The target is acyl-coenzyme A thioesterase THEM4 from Acidobacteriota.

Target sequence: MATKTPARRRHAHGHDTHKIKMPKNTCFGCGKDNPDGMKLKFFIDEEQQQTVCHFRLTQKYQGPPGHAHGGIIATILDEAMGKVNKLRHVIALTKTMNVEYLKPVPLKQRLTAVGYEKSVEGRKHLNAAEIRNEAGEVLARCEGLFIAVDAEAMFKKYVR

Starting minibinder: MKFSEEELRELEREAEELPPEERAFLREATRIARRIRAARSSEARRKARREFVRVLSENLQFI

Structure prediction before any mutation:
């Protein structure tokens, strides 16, 4: 399949669409280049050692009427916990997640996802996350075990 | 360190034949891998390794 030729750059201001093409991020949860993705934006707070995303969910994420699908909730929690691994400067993959659905998560209301570290033992990173409403009430939460990978070994396998 | 100088040279050659987006990623990752190899202190090596992880984590679509 042929790749598209990058648009040539002319000027770097305003309505300019002639940017140098950069690698795409098509992750379903956080990828800005996935047209069908959630495009969640997490801020990494190094001082408070947590990850934070403020968001709202549109109708397309519905499970029960007026509320988010449980799989969507799990995706948000997984992203919140996964971004915590950046605080440790590791790439880690989700091995297990234990999700608690405490209250229905409404569509079209402002929500906050927060991720933080519980513990680290060797390659095992135990992280946690919560989704809260504006009142600060926890609607869902999760613990997840992530396994750190050897980035150099992973890259070496990729290029072979 | 797992990368030999010969492996790094091969990676640089292979990058020339990749699509532009993947080529940019591979060149940057290889450049940092050279910095890890050349590091003269634990601190320098740790710093370079953190940058290597960051670049890979931002380009997982290629791995």
């Amino acid at each position: 399949m042929a790749t598209k030729t990058p648009a040539r750059r002319r000027h770097a201001h305003g309505h300019d669409t002639h940017k140098i093409k950069m690698p795409k991020n098509t992750c379903f949860g956080c990828g800005k280049d996935n047209p069908d993705g959630m495009k969640l934006k997490f801020f990494i707070d190094e001082e408070q050692q947590q990850t934070v995303c403020h968001f709202r969910l549109t109708q397309k994420y519905q499970g029960p009427p007026g509320h988010a699908h449980g799989g969507i909730i799990a995706t948000i929690l997984d992203e919140a916990m996964g971004k915590v691994n950046k605080l440790r400067h590791v790439i880690a993959l989700t091995k297990t997640m234990n999700v608690e659905y405490l209250k229905p998560v409404p569509l079209k209301q402002r929500l906050t996802a927060v991720g933080y570290e519980k513990s680290v033992e060797g390659r095992k990173h135990l992280n946690a996350a919560e989704i809260r409403n504006e009142a600060g009430e926890v609607l869902a939460r999760c613990e997840g075990l992530f396994i750190a990978v050897d980035a150099e070994a992973m890259f070496k396998k990729y290029v072979r | 360190m797992k990368f030999s100088e010969e492996e790094l040279r091969e990676l640089e050659r292979e990058a020339e034949e990749l699509p532009p987006e993947e080529r940019a990623f591979l060149r940057e990752a290889t450049r940092i891998a050279r910095r890890i190899r050349a590091a003269r202190s634990s601190e320098a090596r740790r710093k370079a390794r953190r940058e290597f992880v960051r670049v890979l984590s931002e380009n997982l679509q290629f791995i």

All structures and binding outcomes here are computed, and none has been measured in an experiment.

## Trial 1: E7Y

In helix 1 of the binder, E7Y replaces a glutamate that forms a salt bridge with target K156. The mutation is predicted to be tolerated, without benefit, so the starting design remains the running best. Y7 rests against target V159, and this nonpolar contact may roughly offset the lost charge pair.

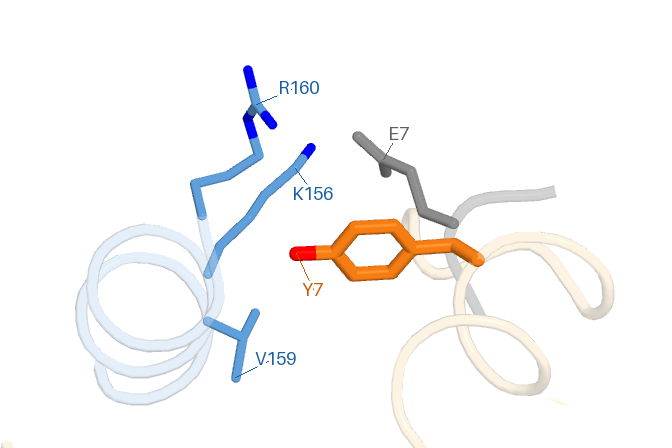
E7Y near target K156, V159 and R160, with the old side chain gray, the new one orange and target residues blue. These views use one predicted model apiece and draw its polar contacts as dashes; the discussion ignores those that don't recur across predictions.

## Trial 2: I63N

I63N changes the binder's C-terminal residue, which lies against target M154 and Y158. The variant is expected to be a stronger binder and becomes the running best. N63 hydrogen-bonds to target D78, and the binder repositions: its M1, L18 and E22 gain contacts with target D150, I20 and M22 respectively, while its E21, E22 and S57 lose those with target K21, Y158 and I91. The benefit may come from this rearrangement as much as from the new bond.

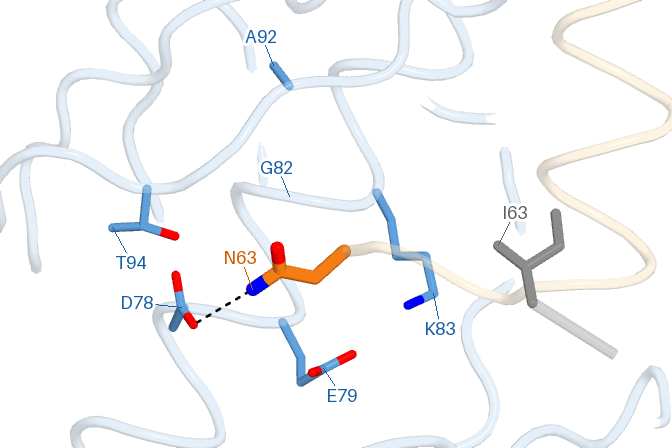
I63N near target D78, E79 and K83, with the old binder overlaid on the new pose.

## Trial 3: K2H and E17S

Binder K2, in the N-terminal loop, makes a backbone hydrogen bond to target K156, while E17 in helix 1 only grazes target R9. Together, K2H and E17S are predicted to be neutral and are not kept. H2 preserves the bond, plausibly because it needs no particular side chain, and S17 has no lasting contact.

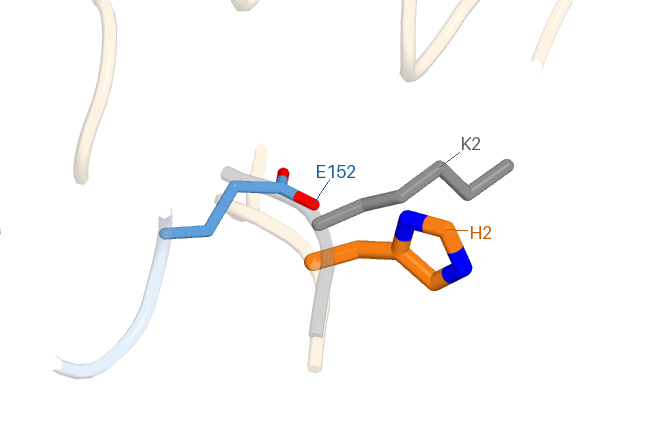
K2H beside target E152.

## Trial 4: E21R

E21R reverses a charge in binder helix 2, at a position with no stable target contact in the running best. This is predicted to be advantageous and is carried forward. R21 reaches target M22, and binder M1 picks up target A153. Arginine's longer side chain probably spans a gap that glutamate cannot.

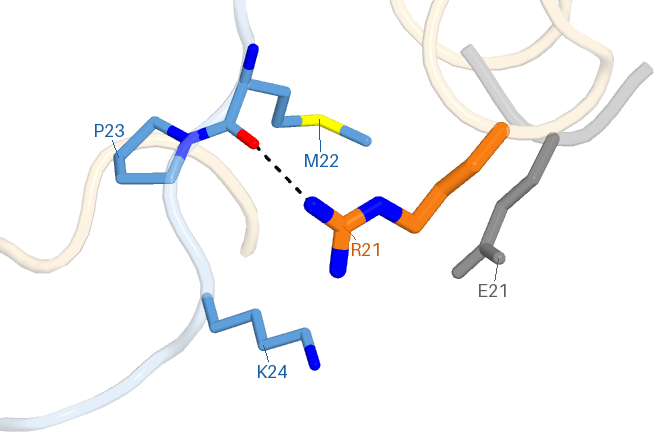
E21R beside target M22, P23 and K24.

## Trial 5: E14Q and L56Y

E14Q alters a helix 1 residue that brushes target K19 and I20, and L56Y a helix 3 residue nestled among target I91, A151, M154 and F155. The result is expected to be a much weaker binder and is discarded. It cannot be placed reliably on the target. Tyrosine may be too large and polar for that hydrophobic patch, though the mutations are not tested separately.

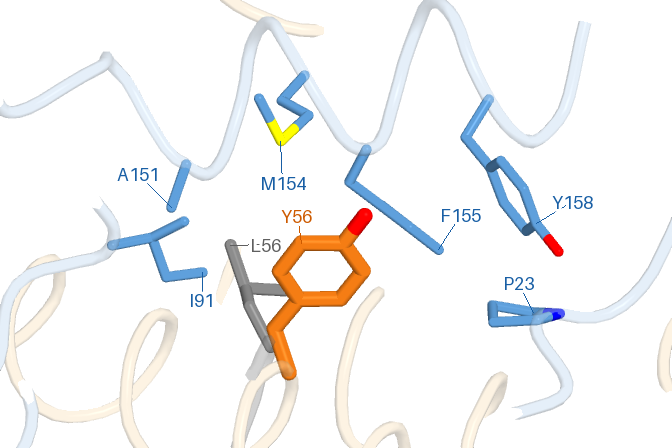
L56Y among target I91, A151, M154 and F155.

## Trial 6: M1Y, F3E and R21F

In the binder's N-terminal loop, M1 contacts target A153 and K156, and F3 contacts target F155 and K156; binder R21 touches target M22. Combining M1Y, F3E and R21F is predicted to be severely damaging, so the running best stands. No dependable pose emerges. Placing a charge against target F155 is a plausible cause, but any of the three could contribute.

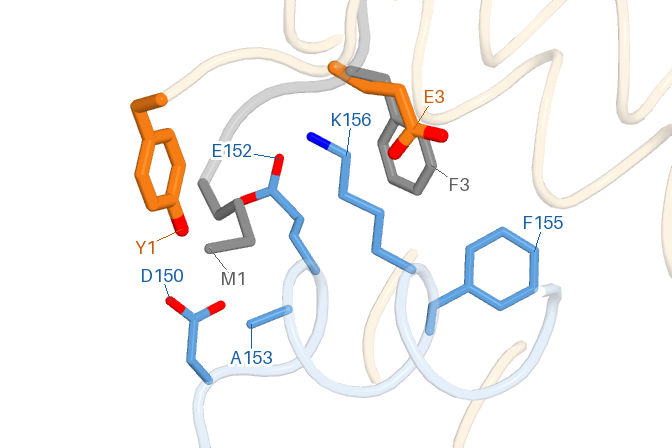
M1Y and F3E near target A153, F155 and K156, with the variant overlaid on the earlier pose.

## Trial 7: N59H

N59H replaces a helix 3 asparagine that leans on target M22. A weaker binder is expected, and the mutation is dropped. H59 only skims target P23, K24 and N25, suggesting that the bulkier ring fits poorly where asparagine sat.

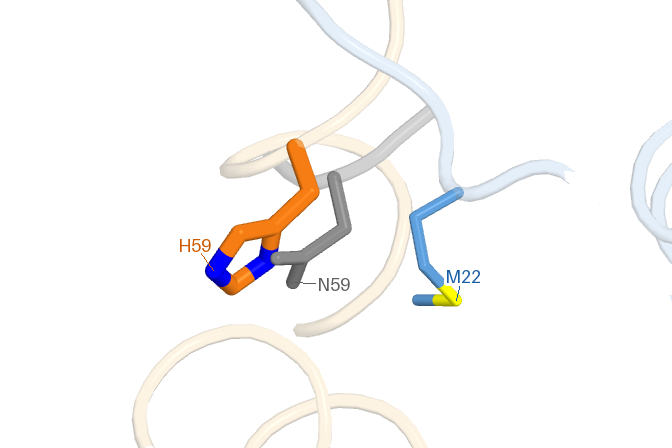
N59H beside target M22.

## Trial 8: F3W, F25M and S57E

Binder F3 contacts target F155 and K156, F25 in helix 2 bridges target M22 and F155, and S57 in helix 3 lightly touches target K86 and I91. The set F3W, F25M and S57E is predicted to be damaging and is not kept. W3 and M25 retain their partners, E57 meets target K86, and binder L60 gains target F155. These contacts do not explain the decline.

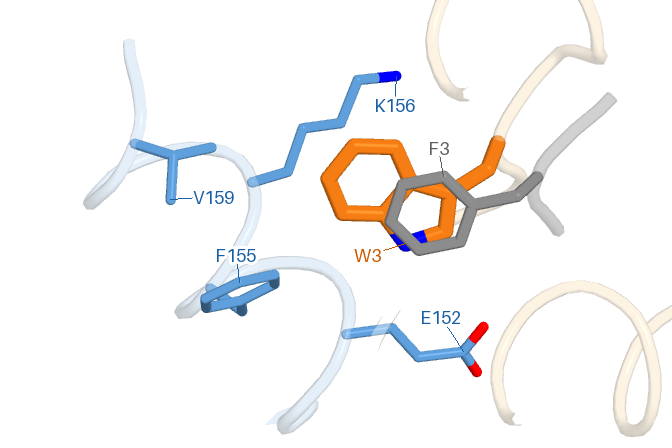
F3W near target E152, F155, K156 and V159.

## Trial 9: E14L and R50N

Binder E14 sits at the fringe of target K19 and I20, and R50 in helix 3 lies against target H89. With E14L and R50N, the design is expected to be a stronger binder and becomes the running best. L14 settles onto target I20, while N50 keeps the H89 contact. Binder E22 gains a hydrogen bond to the target M22 backbone and binder F25 reaches target Y158, though binder I36 leaves target E152. Better hydrophobic cover of I20 may help, but neither mutation is isolated.

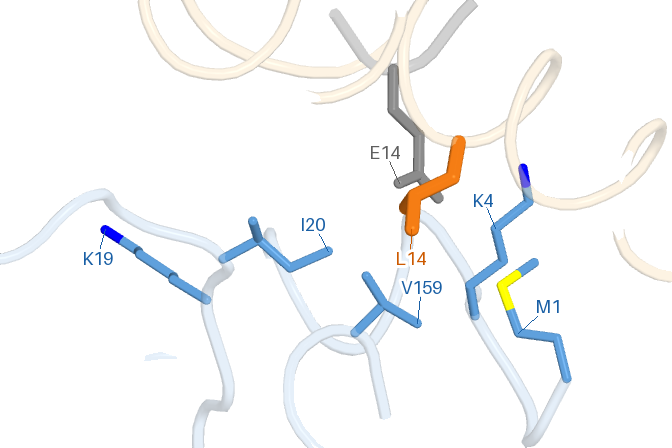
E14L near target K19, I20 and V159.

## Trial 10: E22P and N59S

E22P replaces the helix 2 glutamate that contacts target I20 and K21 and bonds to the M22 backbone, while N59S changes another neighbor of target M22. The pair is predicted to be highly damaging and is rejected. P22 touches target I20, K21 and M22 without the hydrogen bond, and S59 contacts target P23. Losing that bond is a likely cost, and proline may also strain the helix.

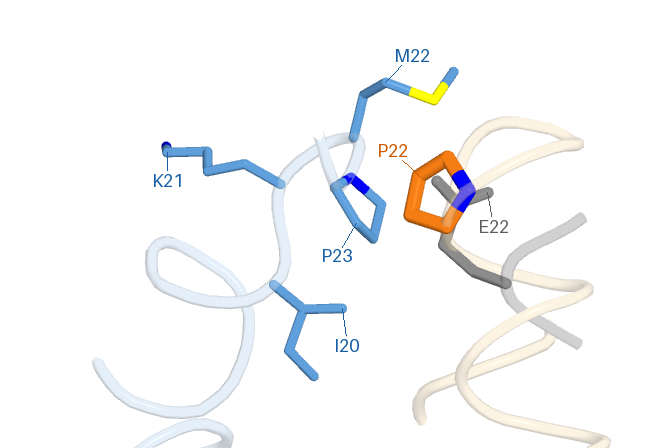
E22P beside target I20, K21, M22 and P23.

## Trial 11: E10D and L56V

E10D shortens a helix 1 residue with no persistent target contact, and L56V shortens the leucine lying on target A151, M154 and F155. This variant is expected to be a weaker binder, leaving the running best unchanged. D10 stays off the target, while V56 contacts target I91 and F155. Valine probably underfills the patch, although aspartate's lower helix propensity could also matter.

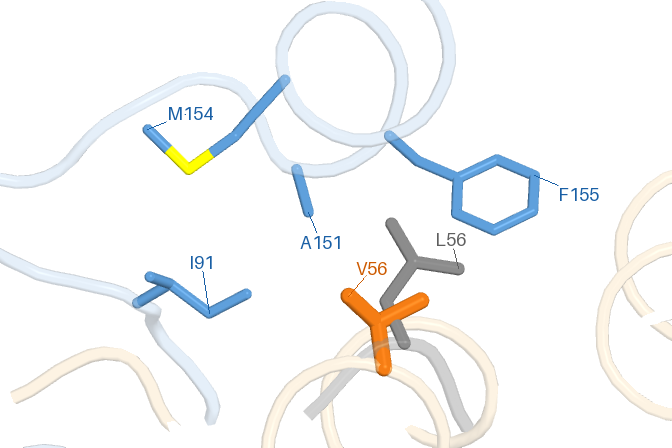
L56V among target I91, A151, M154 and F155.

## Trial 12: E22P, R54D and Q61G

Binder E22 holds target I20 through M22, R54 in helix 3 has no regular partner, and Q61 in the C-terminal loop lies along target P23 through N25, hydrogen-bonding to N25. Introducing E22P, R54D and Q61G is predicted to be damaging, and none is retained. D54 gains a hydrogen bond to target H89, but the bonds from positions 22 and 61 vanish, and binder R21 and F25 lose target M22. The looser hold on this target loop seems to outweigh the gain.

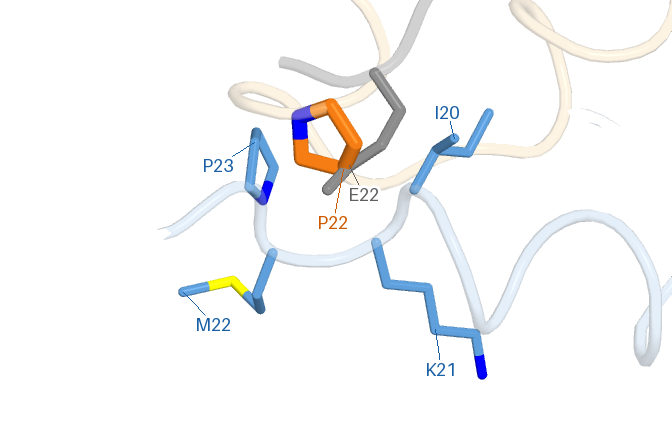
E22P with target I20 through P23.

## Trial 13: E17Q and S57A

E17Q changes a helix 1 residue with no consistent contact, and S57A a helix 3 serine that just reaches target K86 and I91. The combination is predicted to be advantageous, and both join the running best. A57 sits against target I91, Q17 grazes target D16 and T17, and binder L26 gains target V159. Small, nonpolar alanine plausibly suits both I91 and its own helix, though the credit cannot be divided.

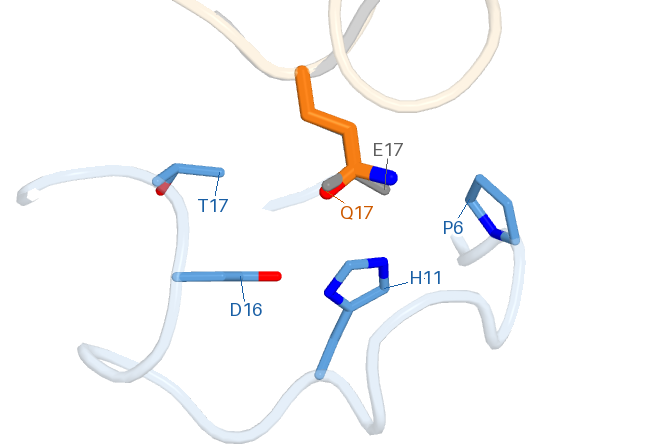
E17Q near target D16 and T17, with the old binder overlaid on the new pose.

## Trial 14: E22P, N59S and Q61G

E22P, N59S and Q61G all face one target loop: binder E22 and N59 contact its M22, and binder Q61 spans its P23 through N25. A weaker binder is expected, so the running best is unchanged. Hydrogen bonds to the target backbone at M22 and P23 disappear. P22 retains only target M22, and S59 and G61 make marginal contact, again suggesting that the hold on this loop matters.

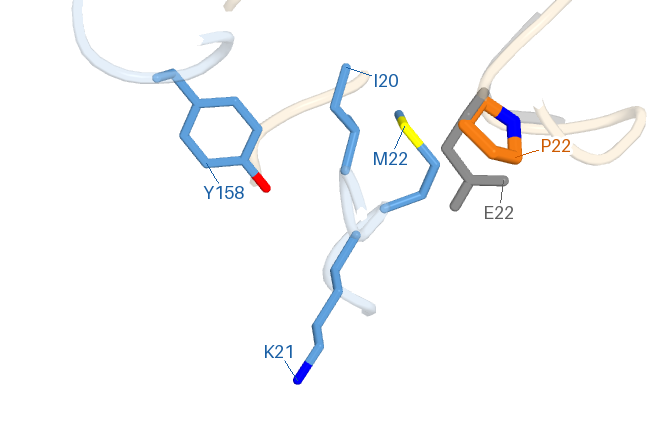
E22P near target I20, K21, M22 and Y158.

## Trial 15: K2H, R49E and N59S

Binder K2 now only brushes target E152 and K156, R49 in helix 3 has no stable contact, and binder N59 rests on target M22. With K2H, R49E and N59S, the design is expected to be a stronger binder, and all three are kept. H2 makes backbone hydrogen bonds to target E152 and K156, E49 remains unpaired, and S59 skims target M22 and P23. Binder R21 bonds to the target M22 backbone and binder L56 gains target I91, while some packing against target E152 and V159 is lost.

The responsible mutation is unclear. However, N59S appears in an improvement here, which points toward E22P as the liability in trial 10.

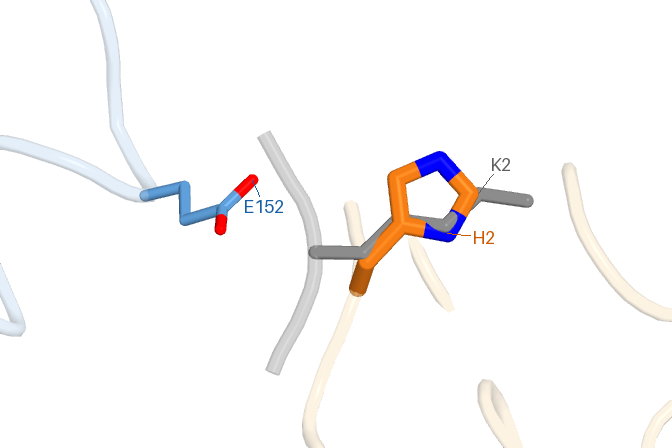
K2H next to target E152.

## Trial 16: H2R, E22W and N50E

Binder H2 bonds to target E152 and K156, binder E22 holds target I20 through M22, and binder N50 touches target H89. Together, H2R, E22W and N50E are predicted to be strongly damaging and are discarded. R2 and E50 keep their contacts, but W22 moves to target P23 and Y158 and the binder shifts. Both hydrogen bonds to the target M22 backbone are lost, so the bulky tryptophan is the likeliest cause.

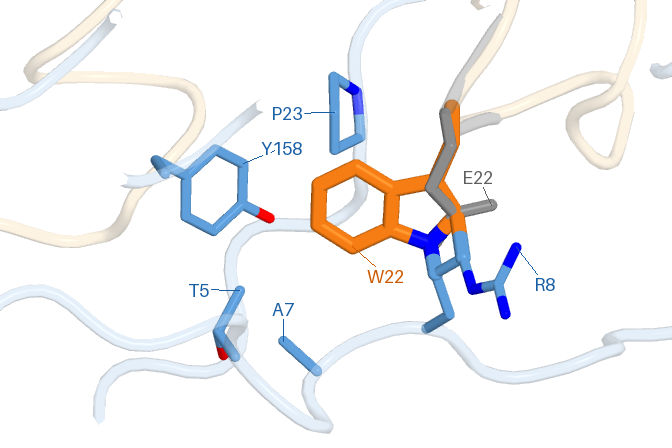
E22W near target P23 and Y158, with the old binder overlaid on the new pose.

## What the predictions favor

The best design comes from trial 15 and is expected to be a much stronger binder than the start. It carries K2H, E14L, E17Q, E21R, R49E, R50N, S57A, N59S and I63N.

Final sequence: MHFSEEELRELERLAEQLPPRERAFLREATRIARRIRAARSSEARRKAENEFVRVLAESLQFN

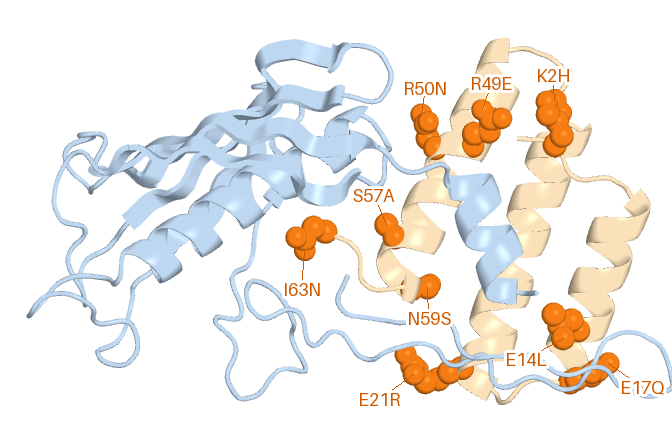
The final complex, with the target pale blue, the binder pale orange and side chains that differ from the start as orange spheres.

The final interface is modelled with confidence and centers on target F155, surrounded by binder F3, L11, F25, L26, A29, F52 and L56. Binder V53, A57 and F62 extend this hydrophobic surface over target I91. The predictions favor keeping phenylalanine at 3 and 25 and leucine at 56, with a small nonpolar residue at 57 and leucine at 14 against target I20.

They also favor polar side chains that can hydrogen-bond to the target loop from I20 to N25, namely binder R21, E22 and Q61. Asparagine is preferred to isoleucine at binder position 63, although its bond to target D78 is not among the final contacts.

Designs fare worse with proline or tryptophan at 22, tyrosine or valine at 56, glutamate or tryptophan at 3, histidine at 59, or glycine at 61. Of these preferences, only I63N, E21R and N59H rest on single mutations; the others are inferred from combinations.